The target is a DUF5678 domain-containing protein from the Patescibacteria group.

Target sequence: MTKYKKYFQEMRGANQEAFKQFRKIHDLFATDRVRYQDDFNREGQKIMEIIQEWEKRLCSRMEGGKNSVYSANLSEKFRNEIRSEFPKIDLVGVRLTFAA

Starting nanobody, numbered sequentially along the chain: ELQLVESGGGLVQAGGSLTVSCAASGFTFSSYWLGWSRQAPGKERELVAAITSSGLTEYADTVKGRFTISRDNAKNTLYLQMNSLKPEDTAMYYCAAADSRNDYLDFLKDAYWGQGTQVTVSG

Predicted complex (target, then binder):
């Protein structure tokens, strides 16, 4: 298990109820984008706030290492672990209107 | 200044394939959401495909399984591979780009658009 997957699991464990609710709506949104768009964005915003806080902590640990390029790389690896679990996470706060 | 230049359109027979391209400049390409829209004569412009800065793709149901959107961040170029083309795919195809840093993004409304490249499917 990579350190990024372990860090993601720690974040999820500390925020179990929020991630449980987001899992439900994320999977519903994946099957019916139009119907669940508003619920997805609402629940997704809560998750994004948690992710941003934990990402900030990850980057703060790295600032002691004095390498901003290294911090950006760690942030992206952390985001990739999230995307592996929640493939639609990047669509939070976005509306894609396809013609009916 | 932001510029999007589409190319690669042309005439193709039904069942054929075509790749259209979009060369981009004037913005940080890798941080932008990109997409393709199309407009047939007498019809409203419709979103065909979108690709996020992280590479997540979304498609209109009418093209899913036939069209593939992709991006090459090293070349600042967006692509749309169109397979199994139908006469109904005949349209002007437009490249789109939107800044992913907004708190809310309605892609069709908020994107910058190119001048388009014509795709005509005969047969």
């Amino acid at each position: 298990m990579t350190k990024y997957k372990k860090y993601f699991q720690e974040m999820r464990g500390a925020n179990q109820e929020a991630f449980k609710q987001f899992r439900k709506i994320h999977d519903l949104f994946a099957t019916d984008r139009v119907r669940y768009q508003d619920d997805f964005n609402r629940e997704g915003q809560k998750i994004m706030e948690i992710i941003q806080e934990w990402e900030k902590r990850l980057c703060s640990r790295m600032e002691g290492g004095k390498n901003s390029v290294y911090s950006a790389n760690l942030s992206e690896k952390f985001r990739n672990e999230i995307r592996s679990e929640f493939p639609k996470i990047d669509l939070v706060g976005v509306r894609l209107t396809f013609a009916a | 200044e932001l510029q999007l230049v589409e190319s690669g359109g042309g005439l193709v027979q039904a069942g054929g394939s075509l790749t259209v391209s979009c060369a981009a400049s004037g913005f940080t390409f890798s941080s932008y959401w990109l997409g393709w829209s199309r407009q047939a004569p007498g019809k409203e412009r419709e979103l065909v495909a979108a690709i996020t800065s992280s590479g997540l793709t979304e498609y209109a149901d009418t093209v899913k399984g036939r069209f593939t959107i992709s991006r090459d961040n090293a070349k600042n170029t967006l692509y749309l591979q169109m397979n199994s083309l139908k006469p109904e795919d005949t349209a002007m195809y437009y490249c789109a780009a939107a800044d992913s840093r907004n708190d809310y993004l309605d892609f069709l409304k908020d994107a910058y658009w190119g001048q388009g490249t014509q795709v005509t499917v005969s047969g």

The structures and binding effects described here are all computed, with none measured in the lab.

Q: The binder's E58, in CDR2, forms salt bridges with target R33 and K88 and rests against L91, L96 and F98. Does E58R weaken binding?

A: Yes, predicted binding falls sharply. The mutant has no reliable placement on the target. The likely cause is charge reversal, which puts a positive side chain beside two positive target residues.

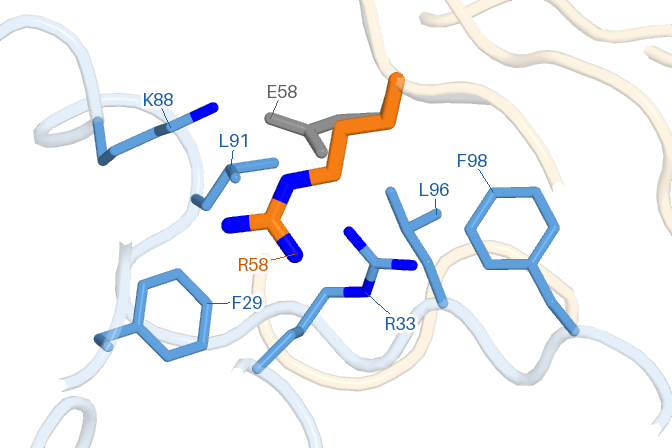
E58R overlaid on the earlier design's pose, with the old side chain gray, the new one orange and target residues, including R33 and K88, blue. Only one of the repeated predictions is pictured each time, with dashes for its possible hydrogen bonds; the text counts only contacts that most of the models share.

Q: Binder Y59 grazes target R33 and F98, while L105 in CDR3 lies against target V94 and makes backbone hydrogen bonds with G93 and R95. Would a Y59P, L105S mutant outcompete the starting design?

A: Plausibly not, as they look evenly matched in the predictions. P59 gains a backbone hydrogen bond to target R33, but S105 only brushes target R95, and several contacts elsewhere drop away. Gains and losses may cancel. Neither swap is kept.

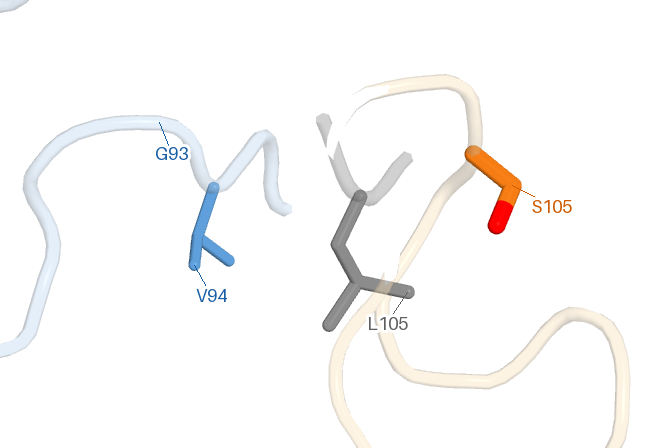
L105S beside target G93 and V94.

Q: E58Q removes the charge that pairs with target R33 and K88, and D103F replaces a CDR3 residue that skims target G93. Is their joint effect on affinity positive, negative or null?

A: Negative, according to the prediction, and no dependable pose emerges. Glutamine is about the size of glutamate but cannot form salt bridges, which makes E58Q a natural suspect, though D103F may share the blame.

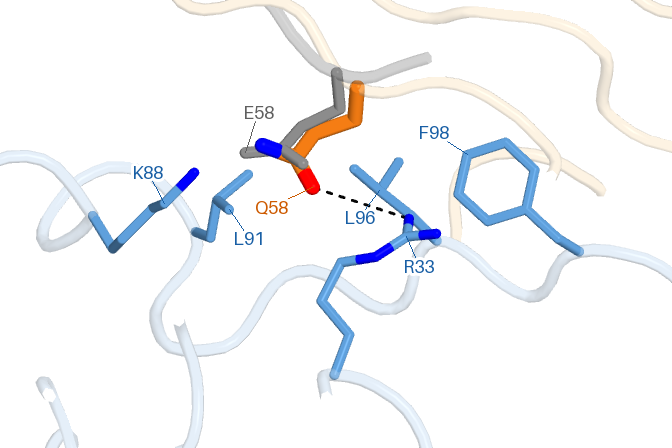
E58Q among target R33, K88, L91, L96 and F98.

Q: In CDR3, F107 pairs its backbone with target R95 and leans on L96, while its neighbor L108 just reaches target T97. Good or bad for binding: F107W with L108F?

A: Bad, the modelling says, and the complex is too uncertain to read contacts from. Both swaps add bulk, perhaps more than this stretch of the target can accommodate, but this mutant cannot separate their effects.

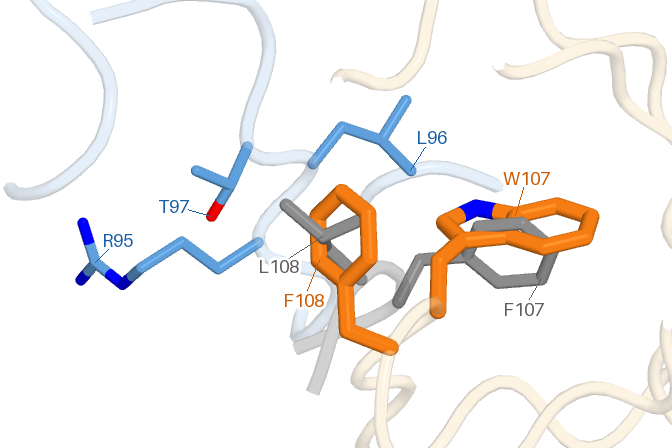
F107W and L108F alongside target R95, L96 and T97.

Q: T52S trims a CDR2 residue in faint contact with target D90 and L91, and F107L replaces the ring that lies on target L96. Would the pair be a step backward?

A: Yes, predicted binding gets much worse, with no convincing pose. Leucine may cover target L96 less well than a broad, flat ring does, although either swap could be responsible on this evidence.

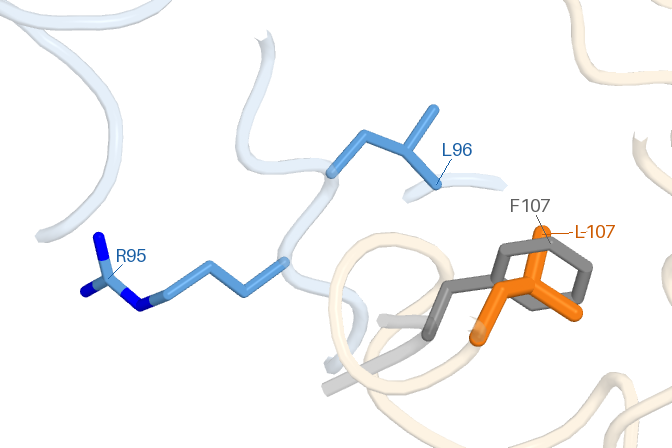
F107L overlaid on the earlier design's pose, near target R95 and L96.

Q: The binder's W33, in CDR1, sits against target D90, L91 and V94. Does W33R weaken binding?

A: Yes, it is predicted to, and the mutant's position on the target becomes unclear. Tryptophan offers a wide surface to the leucine and valine, and a flexible, charged arginine is probably a poor substitute on so greasy a patch.

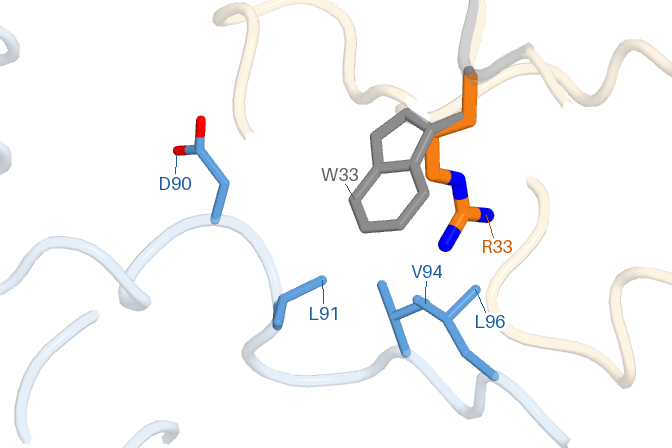
W33R overlaid on the earlier design's pose, with target D90, L91, V94 and L96.

Q: S54 in CDR2 touches target R83 and hydrogen bonds to D90. Binder L105 contacts target V94 and pairs its backbone with G93 and R95. Would an S54G, L105I mutant outcompete the starting design?

A: Yes, it is expected to, and it becomes the current lead. G54 bonds to target D90 through its backbone, and I105 keeps the leucine's contacts. Binder T52 now packs against and hydrogen bonds to the same aspartate, while binder Y104 stops packing against target R95. Glycine may let CDR2 settle around D90, and isoleucine may favor an extended CDR3 backbone, but neither swap can take the credit alone.

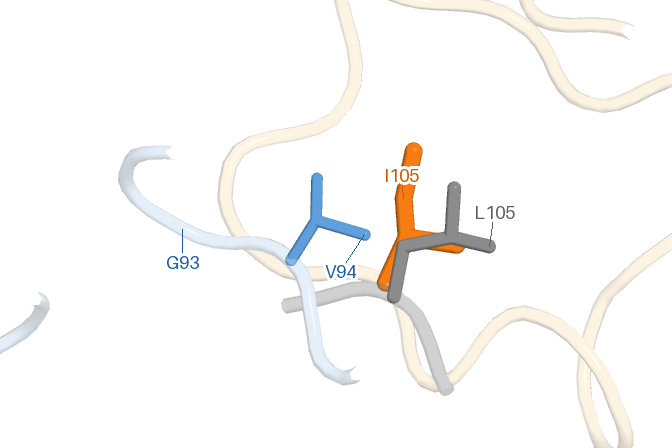
L105I next to target G93 and V94.

Q: Binder D106 makes only glancing contact with target R95. Is the effect of D106P on affinity positive, negative or null?

A: Strongly negative in the prediction, which yields no trustworthy pose. The flanking binder residues, I105 and F107, both bond to the target's backbone in the current lead. Proline restricts backbone shape and probably distorts that pairing.

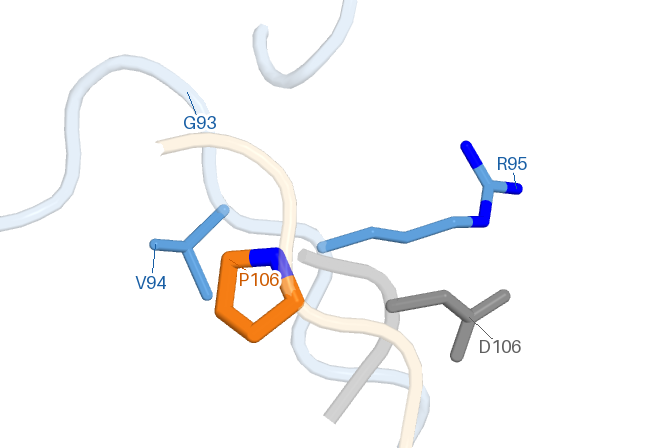
D106P overlaid on the earlier design's pose, by target G93, V94 and R95.

Q: Binder L108 hardly meets target T97. Good or bad for binding: L108F, this time alone?

A: Bad, as modelled against the current lead. F108 finds no consistent contact with the target, and losing so light a touch does not really explain the drop. The result does suggest that L108F contributed to the loss when it was paired with F107W.

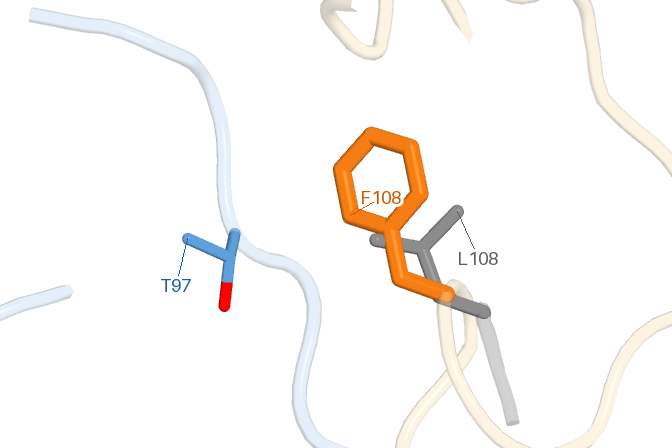
L108F near target T97.

Q: L56 in CDR2 nestles against target K88 and L91. Would L56K be a step backward for this binder?

A: Yes, a long one for predicted binding, and the binder can no longer be placed with confidence. Lysine likely gives up hydrophobic contact with target L91 while bringing a positive charge close to target K88.

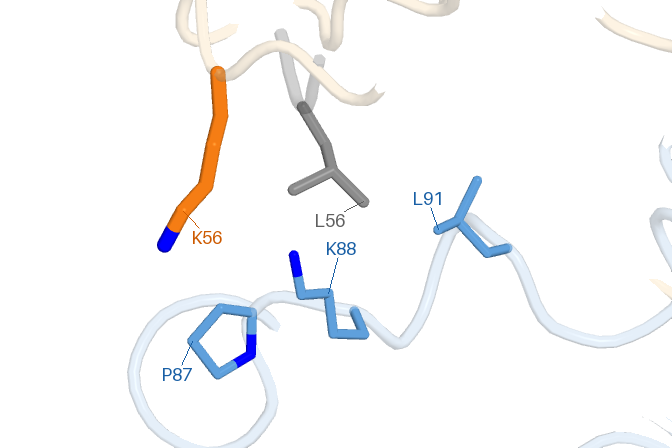
L56K with target P87, K88 and L91.

Q: In the current lead, binder T52 presses against target D90 and hydrogen bonds to it. Does T52S on its own weaken binding?

A: No, it greatly strengthens predicted binding, and this mutant takes over as the current lead. S52 keeps both interactions with target D90, while framework E46 loses contact with target A99. Those contacts don't explain the gain, though shedding a methyl group may ease the hydroxyl's fit in a tight spot. This also points to F107L as the trouble in the earlier T52S, F107L mutant, albeit in a different background.

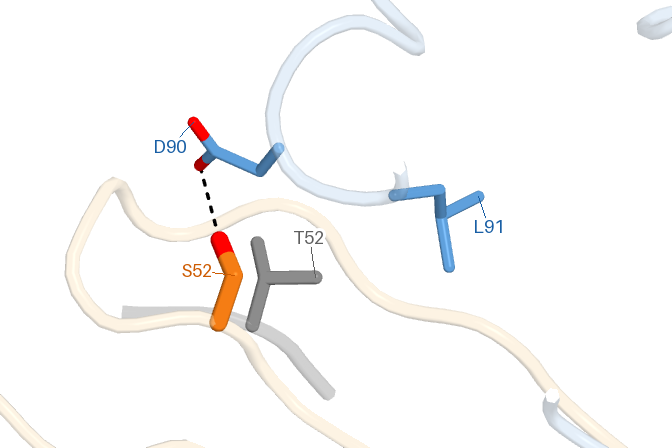
T52S beside target D90 and L91.

Q: Y104 in CDR3 now rests on target N41 and G93. Would the Y104T mutant outcompete the current lead?

A: Plausibly not, since their computed binding is about level. T104 still touches target G93 but no longer packs against N41, which suggests that the ring adds little. The current lead keeps its tyrosine.

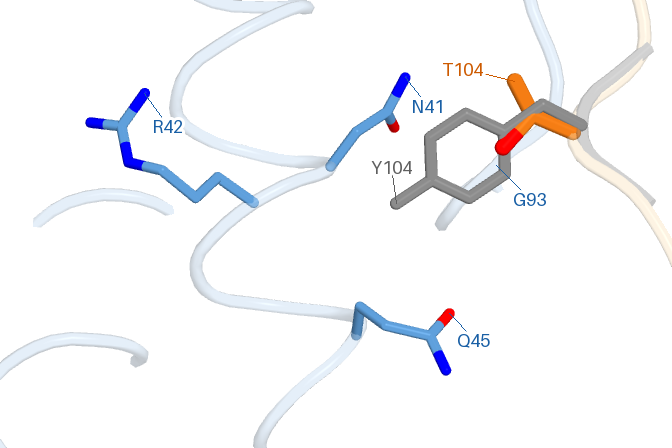
Y104T with target N41, R42, Q45 and G93.

Q: Binder S52 sits against target D90 and shares a hydrogen bond with it. Is the effect of S52Y on affinity positive, negative or null?

A: Negative, by a wide predicted margin, with no credible pose. Tyrosine also has a hydroxyl, but at the far end of a large ring. Serine ranks above both threonine and tyrosine here, which fits a site with little spare room.

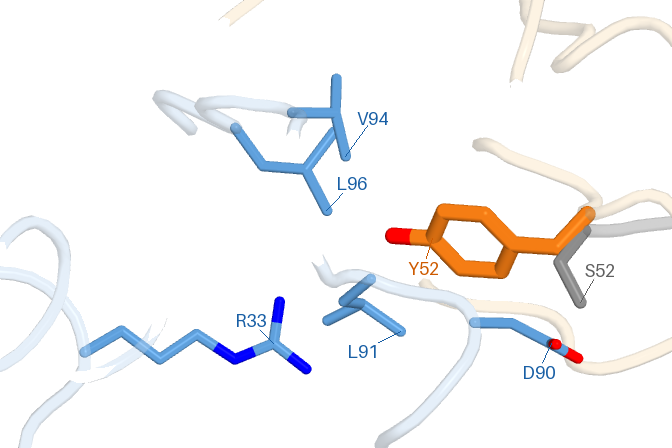
S52Y among target R33, D90, L91, V94 and L96.

Q: Neither R101 nor A111, both in the binder's CDR3, is in stable contact with the target. Good or bad for binding: R101S with A111F?

A: Very bad, by prediction. The new residues make no lasting target contact either, yet the interface shifts. Binder W33 loses a hydrogen bond to the backbone of target D90, and binder Y104 leaves target N41 to pack and hydrogen bond with R95. One or both swaps may act indirectly by reshaping CDR3.

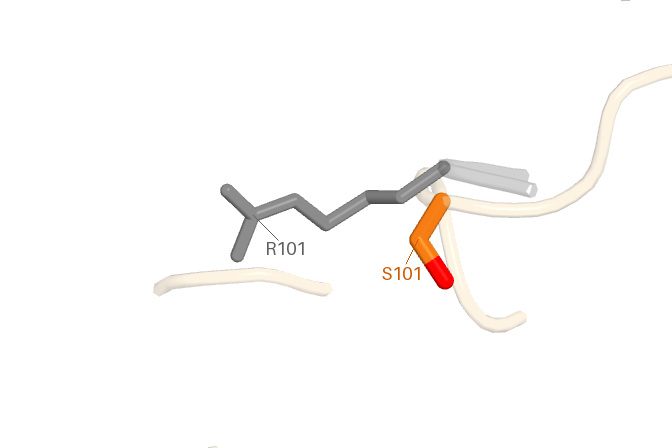
R101S, with no target residue near enough to draw.

Q: Binder F107 covers target L96 and bonds backbone to backbone with R95. Would F107R be a step backward?

A: Yes, modelled binding worsens severely, and no well-defined complex remains. Arginine probably suits the nonpolar target L96 poorly, and its charge may also be unwelcome near target R95.

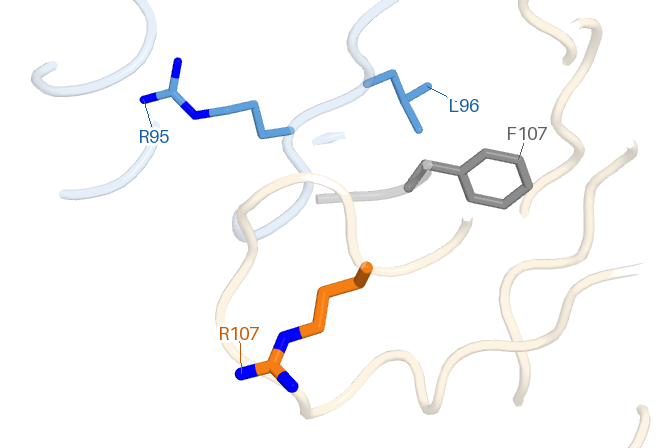
F107R near target R95 and L96.

Q: Binder G54 holds target D90 through a backbone hydrogen bond. Does G54R weaken binding?

A: Yes, it is expected to. R54 forms a salt bridge with target E76 and lies against R83 and D90, but the backbone bond is gone and its charge sits close to that of R83. Those costs apparently outweigh the new salt bridge.

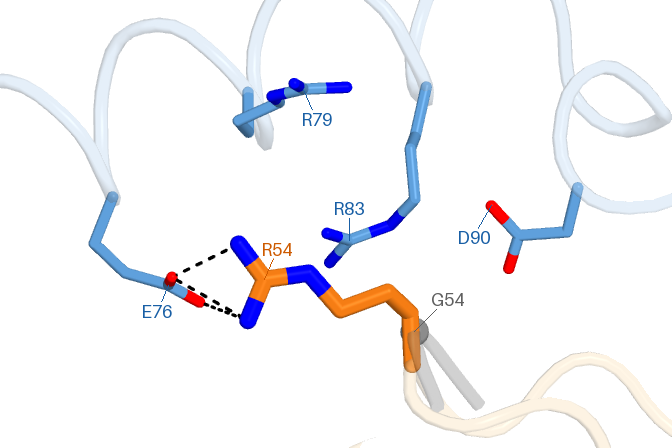
G54R with target E76, R79, R83 and D90.

The top-ranked design in the series carries T52S, S54G and L105I. It has a confidently modelled interface and is predicted to bind far better than the starting nanobody.

Final sequence: ELQLVESGGGLVQAGGSLTVSCAASGFTFSSYWLGWSRQAPGKERELVAAISSGGLTEYADTVKGRFTISRDNAKNTLYLQMNSLKPEDTAMYYCAAADSRNDYIDFLKDAYWGQGTQVTVSG

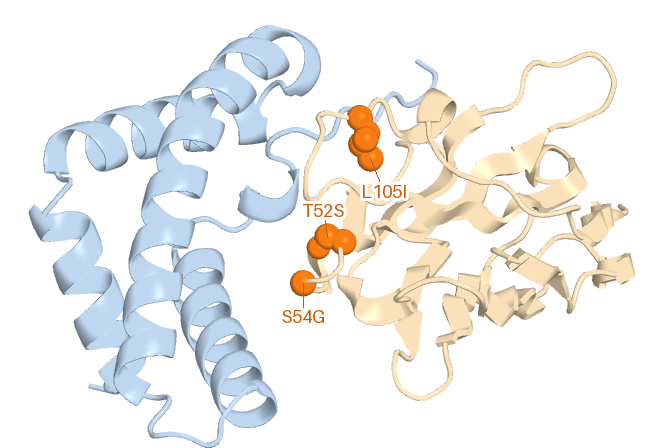
The final complex, with the target pale blue, the binder pale orange and the changes T52S, S54G and L105I as orange spheres.

So what does this target want from a binder? The predictions favor nonpolar cover for its L91, V94, L96 and F98. Binder W33, A50, L56, I105 and F107 supply much of it, helped by framework L47 and A60. Positive side chains at binder positions 33, 56 and 107 all lower predicted binding, and every mutant that replaces F107 loses ground.

Around that patch, the predictions favor glutamate at binder position 58 to meet target R33 and K88. Target D90 is best served by small CDR2 residues, with serine at 52 and glycine at 54 both offering hydrogen bonds. In CDR3, the favored design pairs the backbone of I105 and F107 with that of target G93 and R95, though position 105 shows some tolerance and position 104 accepts either tyrosine or threonine.

The predictions argue against a bulky ring at binder position 52, arginine at 54 or 58, proline at 106 and phenylalanine at 108. They also favor leaving the binder's R101 and A111 pair in place, since residues with no steady hold on the target may still position the ones that have it.